The antibody Fv in this run covered a mixed surface on a ClpX-type ZB domain-containing protein from Botrimarina mediterranea, where short strands and their neighbouring loops displayed aromatic rings among acidic and basic side chains. All the structures and binding effects described here were computed, and however reasonable they look, none was measured.

Target sequence: MAKPDPEDGRWNFAPDDLGGLIFRFSRYFRPKIGPYRPASWDHDHCECCWKKIMEEGGDAESGWVTQLHDEDRWICGECFTDFREALDWRIEATKGH

Starting Fv: VH: QVQLLESGAVLARPGTSVKISCKASGFIFTSSLMHWVKQRPGQGLEWIGGNNLRSGKAMYDPKFQGRVTITADTSTSTVFMELSSLRSEDTAVYYCAREDGPAIDYWGQGTLVTVSS VL: DIQMTQSPSSLSASVGDRVTITCKASQDISNDLSWYQQKPEKAPKSLIYYANKLEDGVPSRFSGSGSGTDYTLTISSLQPEDFATYYCLQDNNPPYTFGGGTKVEIK

This is the structural model for those sequences.
């Protein structure tokens, strides 16, 4: 899988603390754990490109999510594809039968 | 109550750097995004960049790339913006602005930076 | 980058008038548009978020509408304290971009 161009501005944002973690693809959900959020909290950002991920509207209604230190961390589909190999973001292995 | 208190006005010479601060109180610091916005005298508002206060990562408008560094210190609930290689067009008021939930909802009082000719 | 075209750049109106300010985005911004009021020598104040939702404490004479690329701020009955410059902001996709502003002068 090709890495993003080294001059891609998303390298400046892309988190470097999520390596080795298991991500799942999910519809957006408001934080259930971690620091208190006001009731009006209605979105998060892809930590690579800052696009909004929210239940309705925004740039996306779904994304890849993992958990670190009791907080949900979100990456949009495009950035997950682009950065996962370089940053070691993982998904659950498919079980055989 | 939410407060964003910015550092005092700065007079600087061309080619030097300035670092200004925004001290936050009245909310959970790491639950927010913090933005910096420039306004030249008599001109409109211009987004400089933002900082994800959970991760400490910052994003910048390409126009400021290479000259701006946005950082945060969670132990003091303070966000910083450093602007280098100052020019006369950098004379402006610089606002910090909180995004908590749906949009930017609270603004600091602004810091005037004057770059002498 | 998403360009925001705000119009008019200025207007004069009388107390009690209905005032309409528009912002047009260069692409669909999915209601990720907010409106701000700024008085001289003051920080901006948040009025409207998500195109049409009023911030707490903002008078009901202010309203927002629109979708896709076209958005409108309306002041239904202009008051003397509404003399200010108004800005829209898109936060759909970075870099975040403001409209050029609309200066409202009251006669």

Numbering runs sequentially along each chain. Antibody residues are marked HC (heavy chain) or LC (light chain), and unmarked residues belong to the target. At the start, both chains packed around Trp50, CDR-H3 hydrogen-bonded to His43 and His45, and LC Asp32 and LC Asp91 paired with Lys52. This design was the first baseline, and each candidate was made from, and compared with, the baseline of the moment.

HC Arg54→Tyr, in CDR-H2, was predicted to bind far more weakly. The arginine had formed salt bridges with Asp44 and Glu47, packed against Glu71 and hydrogen-bonded to the Asp72 backbone. The candidate could not be placed reliably on the target, so its contacts were unknown, but losing a positive charge in this acidic patch was a plausible cause.

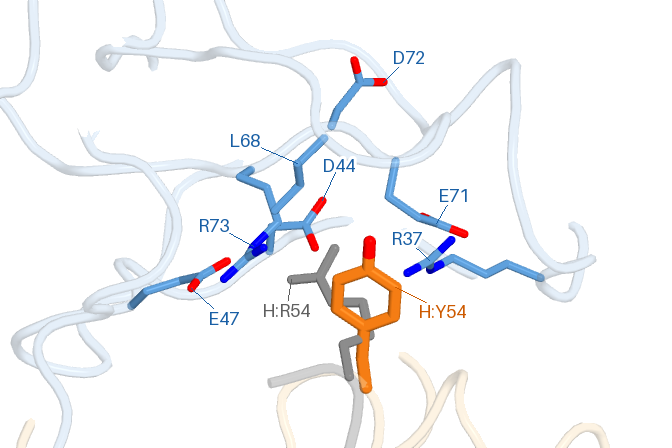
HC Arg54→Tyr near Asp44, Glu47 and Glu71, with the old side chain in gray, the new one in orange and target residues in blue. Dashes in these pictures mark polar contacts in a single prediction; only those that persist from model to model count as bonds in the text.

With HC Thr30→Asn, in CDR-H1, predicted binding became much tighter, and this candidate became the baseline. Neither side chain touched the target consistently. Elsewhere, a possible repulsion between LC Asp32 and Asp59 disappeared, but so did hydrogen bonds to Asp59 and the Asp72 backbone. The contacts did not explain so large a gain.

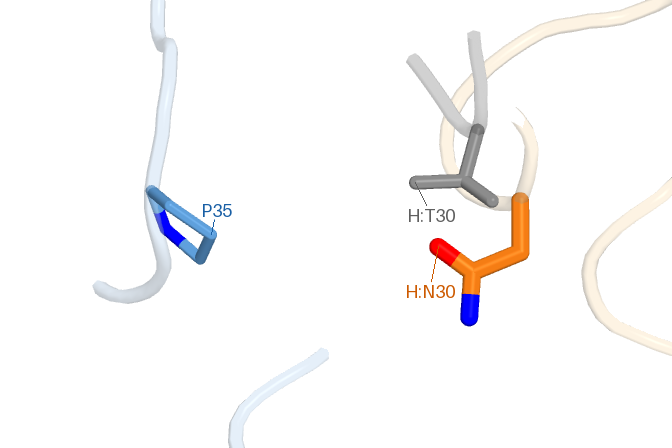
HC Thr30→Asn, shown with Pro35.

HC Leu33→Tyr, also in CDR-H1, was predicted to bind more tightly and was carried forward. Leucine had packed against His45 and Trp50. Tyrosine kept both, reached Trp41, and hydrogen-bonded to Asp44 and the His45 backbone. A ring with a polar tip seemed well suited to a site where aromatic side chains lay beside a carboxylate.

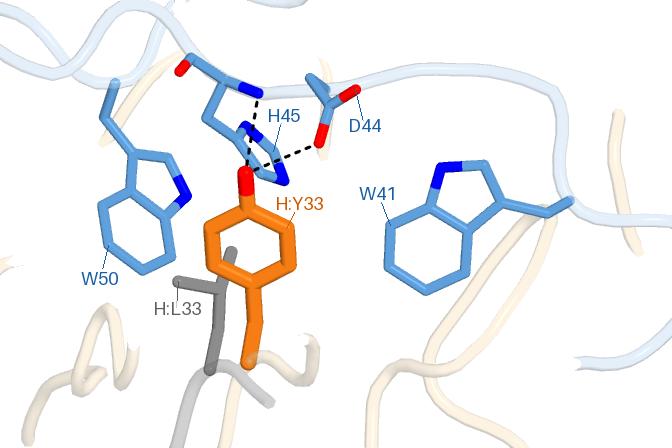
HC Leu33→Tyr among Trp41, Asp44, His45 and Trp50.

For HC Tyr33→Phe + HC Arg54→Gly + LC Pro94→Leu, the prediction was much weaker binding. No trustworthy model of the complex emerged. The mutations removed the hydroxyl and the positive charge that had both engaged Asp44, along with a CDR-L3 proline that had rested on Trp50. Any of these losses could have contributed.

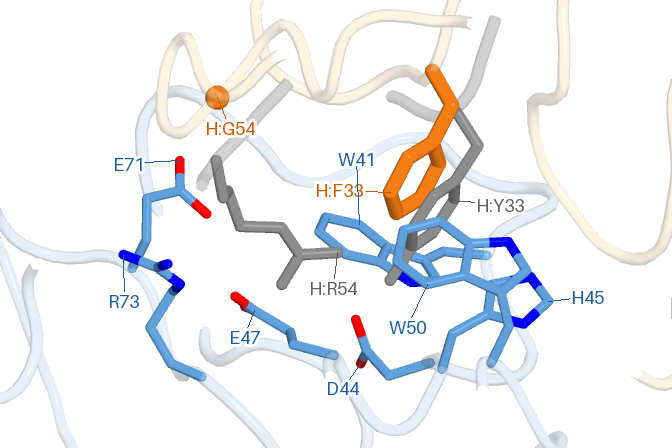
HC Arg54→Gly and HC Tyr33→Phe, with Asp44, His45, Glu47 and Trp50.

HC Ile28→Thr + HC Tyr33→Arg + HC Gly101→Ser was predicted to bind far more weakly. HC Arg33 made a salt bridge with Asp44 and still met His45 and Trp50, but gave up Trp41, which HC Ser101 in CDR-H3 now packed against. The smaller HC Thr28 only grazed Tyr36, where isoleucine had packed. The new ion pair may have been poor compensation for ring and hydrophobic packing, though no single mutation could be blamed.

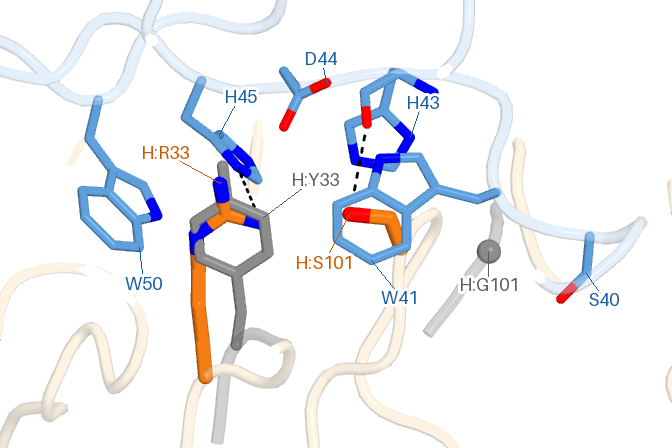
HC Tyr33→Arg and HC Gly101→Ser, with Trp41, His43, Asp44 and Trp50.

Much weaker binding was predicted for HC Ser55→Arg + LC Tyr50→Phe + LC Asp91→Glu. Where serine had hardly reached the target, HC Arg55 paired with Glu47 and Glu71 but also pressed against the like charge of Arg73. LC Phe50, in CDR-L2, kept Met54 but lost the tyrosine's hydrogen bond and packing with Asp42, while LC Glu91 preserved the Lys52 salt bridge. Charge crowding and the missing hydroxyl were both possible costs.

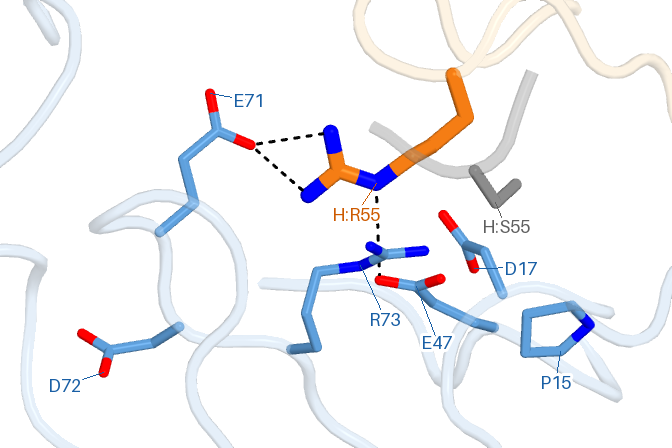
HC Ser55→Arg beside Glu47, Glu71 and Arg73.

HC Ser31→Asn + HC Ser55→Asp + HC Lys57→Arg weakened predicted binding. HC Asn31 traded a hydrogen bond with Glu71 for contacts along Pro35, Tyr36 and Arg37. HC Asp55 sat near the like-charged Glu47, and HC Arg57 exchanged the lysine's Asp16 salt bridge for one with Glu47, close to Arg73. HC Tyr33 also lost its hydrogen bonds. With Glu47 and Arg73 both nearby, either charge at HC position 55 seemed liable to meet repulsion, although neither was tested alone.

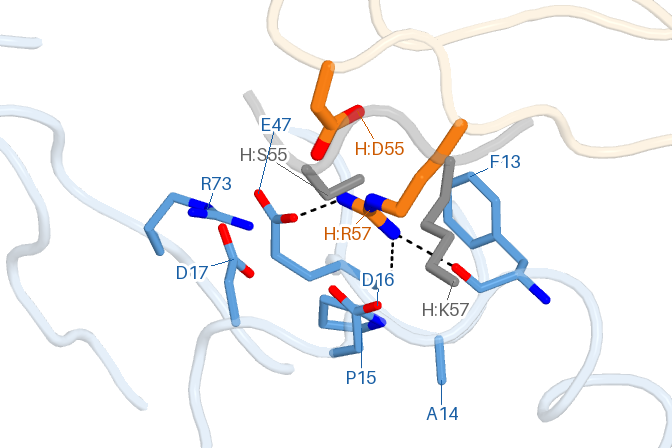
HC Lys57→Arg and HC Ser55→Asp, with Phe13, Asp16, Glu47 and Arg73.

On its own, LC Pro94→Ala was predicted to bind far more weakly. The proline's packing on Trp50 gave way to a backbone-to-backbone hydrogen bond with Cys49, and several heavy-chain contacts were lost. Proline probably both covered the indole and held CDR-L3 in shape, which a new hydrogen bond could not replace.

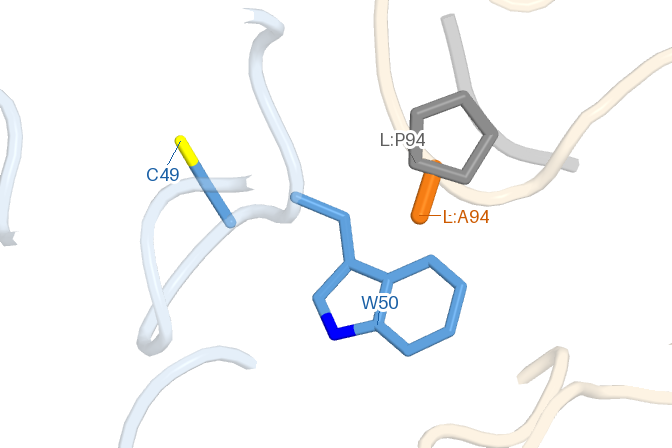
LC Pro94→Ala next to Cys49 and Trp50.

LC Asn92→Leu left predicted binding about the same, and the baseline stood. Both side chains merely brushed Asp59. A few contacts dropped out elsewhere, but this CDR-L3 position seemed too peripheral for its polarity to matter much.

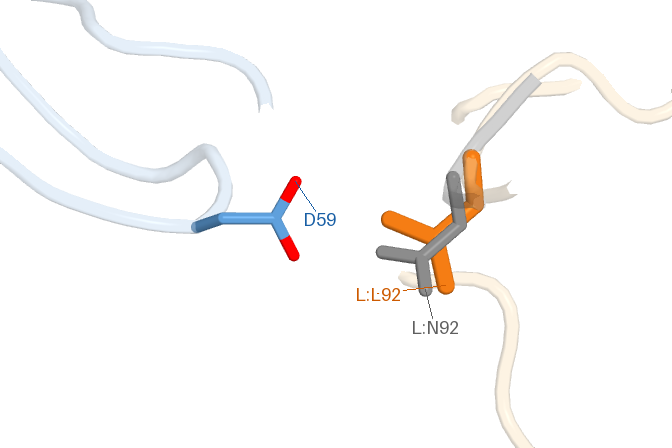
LC Asn92→Leu near Asp59.

HC Ser31→Pro + HC Ala103→Tyr + LC Asp32→Leu was predicted to bind more tightly, and all three mutations entered the baseline. HC Pro31 gave up the Glu71 hydrogen bond to pack on Pro35 and Arg37. In CDR-L1, LC Leu32 packed on Met54, shedding both the aspartate's Lys52 salt bridge and its unfavorable approach to Asp59. HC Tyr103, like the alanine, had no consistent target contact. Nonpolar packing and charge relief could account for the gain, but the credit could not be divided.

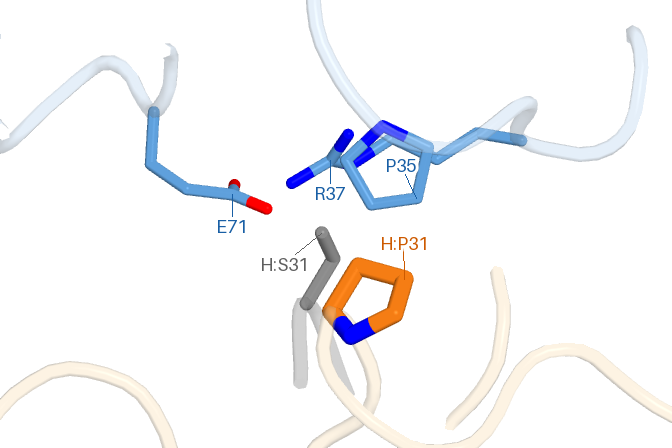
HC Ser31→Pro, with Pro35, Arg37 and Glu71.

Predicted binding weakened with LC Ser30→Asp. Serine had packed against Gly58, whereas aspartate hydrogen-bonded to its backbone. Packing was lost between LC Tyr50 and Met54, and between HC Pro31 and Pro35. A carboxylate may also have been unwelcome beside the loop carrying Asp59, although no direct repulsion appeared.

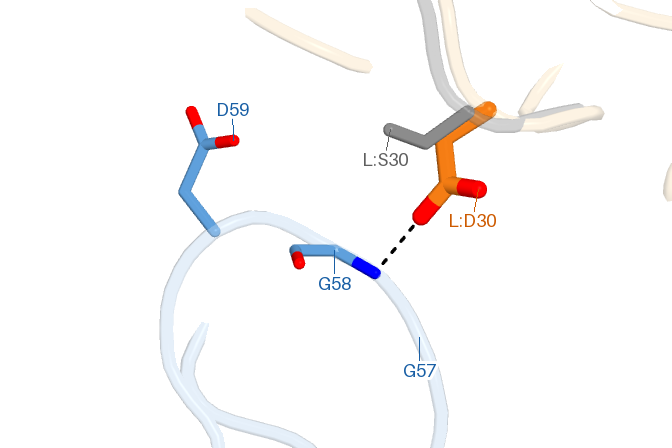
LC Ser30→Asp beside Gly57, Gly58 and Asp59.

The candidate HC Ile28→Gly + HC Asn52→Leu + HC Arg54→Tyr was predicted to bind more weakly. Glycine gave up the packing on Pro35, and HC Leu52 traded Phe13 and a Glu47 hydrogen bond for Trp50. This time HC Tyr54 found a place, hydrogen-bonding to Arg37 and Glu71, but the Asp44 salt bridge was gone. Tyrosine could therefore fit in this background, and the result was consistent with a preference for arginine without isolating it.

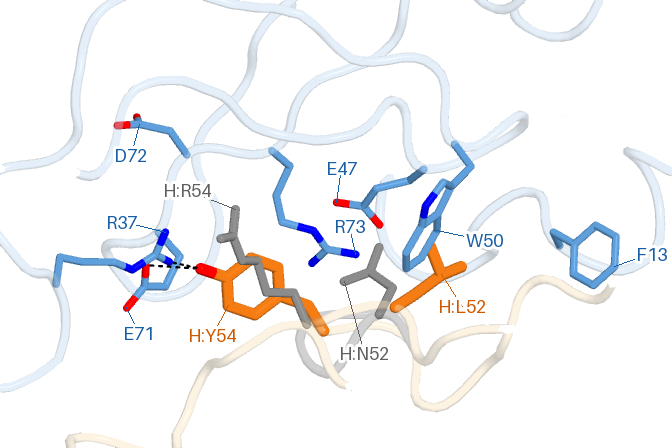
HC Arg54→Tyr and HC Asn52→Leu, with Phe13, Arg37, Trp50 and Glu71.

HC Met59→Tyr, in CDR-H2, made little difference to predicted binding and was not kept. Both residues packed on Phe13, Cys49 and Trp50, suggesting that a flexible chain and a ring could cover this hydrophobic patch about equally well.

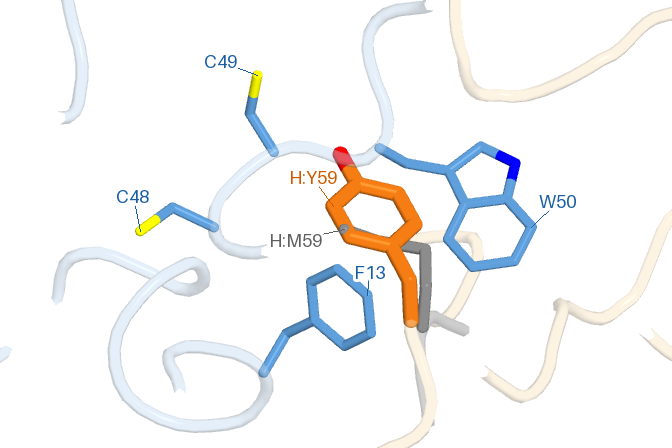
HC Met59→Tyr against Phe13, Cys49 and Trp50.

HC His35→Met was predicted to bind more weakly. Both side chains packed on Trp50, so the direct contacts offered little explanation. HC Glu99 shifted its packing from His45 to His43, hinting that the histidine had helped position its neighbours.

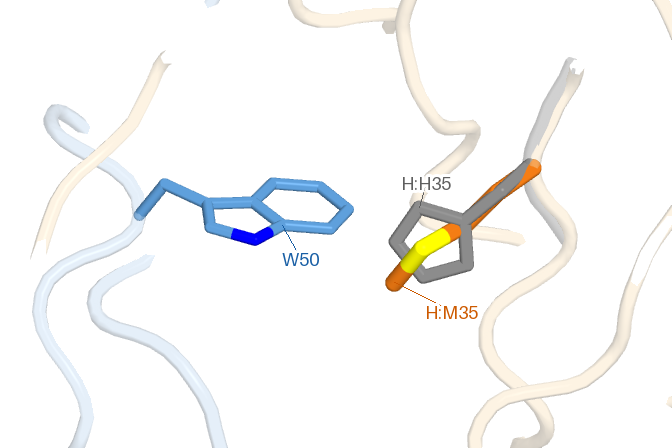
HC His35→Met next to Trp50.

With HC Pro31→Met, the model was again expected to bind more weakly. Methionine kept Arg37 and reached Glu71 but let go of Pro35. The compact, rigid proline probably fitted that target loop better than a long, flexible side chain did.

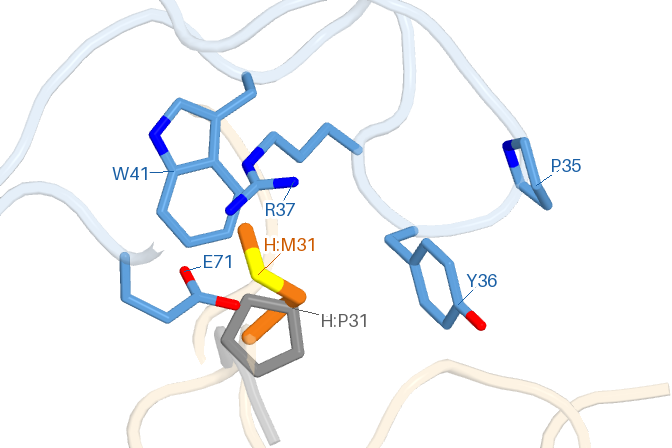
HC Pro31→Met, with Pro35, Arg37 and Glu71.

The best design overall carried HC Thr30→Asn + HC Ser31→Pro + HC Leu33→Tyr + HC Ala103→Tyr + LC Asp32→Leu. It was predicted to bind far more tightly than the starting Fv, with a confidently modelled interface.

Final Fv: VH: QVQLLESGAVLARPGTSVKISCKASGFIFNPSYMHWVKQRPGQGLEWIGGNNLRSGKAMYDPKFQGRVTITADTSTSTVFMELSSLRSEDTAVYYCAREDGPYIDYWGQGTLVTVSS VL: DIQMTQSPSSLSASVGDRVTITCKASQDISNLLSWYQQKPEKAPKSLIYYANKLEDGVPSRFSGSGSGTDYTLTISSLQPEDFATYYCLQDNNPPYTFGGGTKVEIK

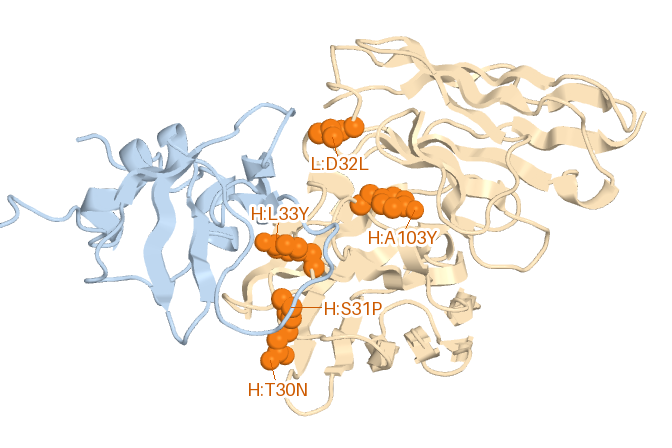
The final complex, with the target in pale blue, the Fv in pale orange and the side chains that differ from the start as orange spheres.

Taken together, the predictions favored close packing around Trp50 and His45, with a hydroxyl-bearing ring at HC 33 that also reached Trp41 and Asp44, histidine at HC 35, proline at LC 94, and methionine or tyrosine at HC 59. They favored arginine at HC 54 facing Asp44, and asparagine at HC 30 for reasons the contacts left open. At the edges, proline at HC 31 against Pro35 and leucine at LC 32 against Met54 were favored as part of a group. HC Glu99 on His43 and His45, and LC Asp91 on Lys52, remained as polar anchors whose necessity was not tested.

The predictions argued against removing the HC 54 charge, placing an acid at LC 30 and, less certainly, putting either charge at HC 55. New hydrogen bonds or salt bridges often failed to improve predicted binding when established packing was lost with them.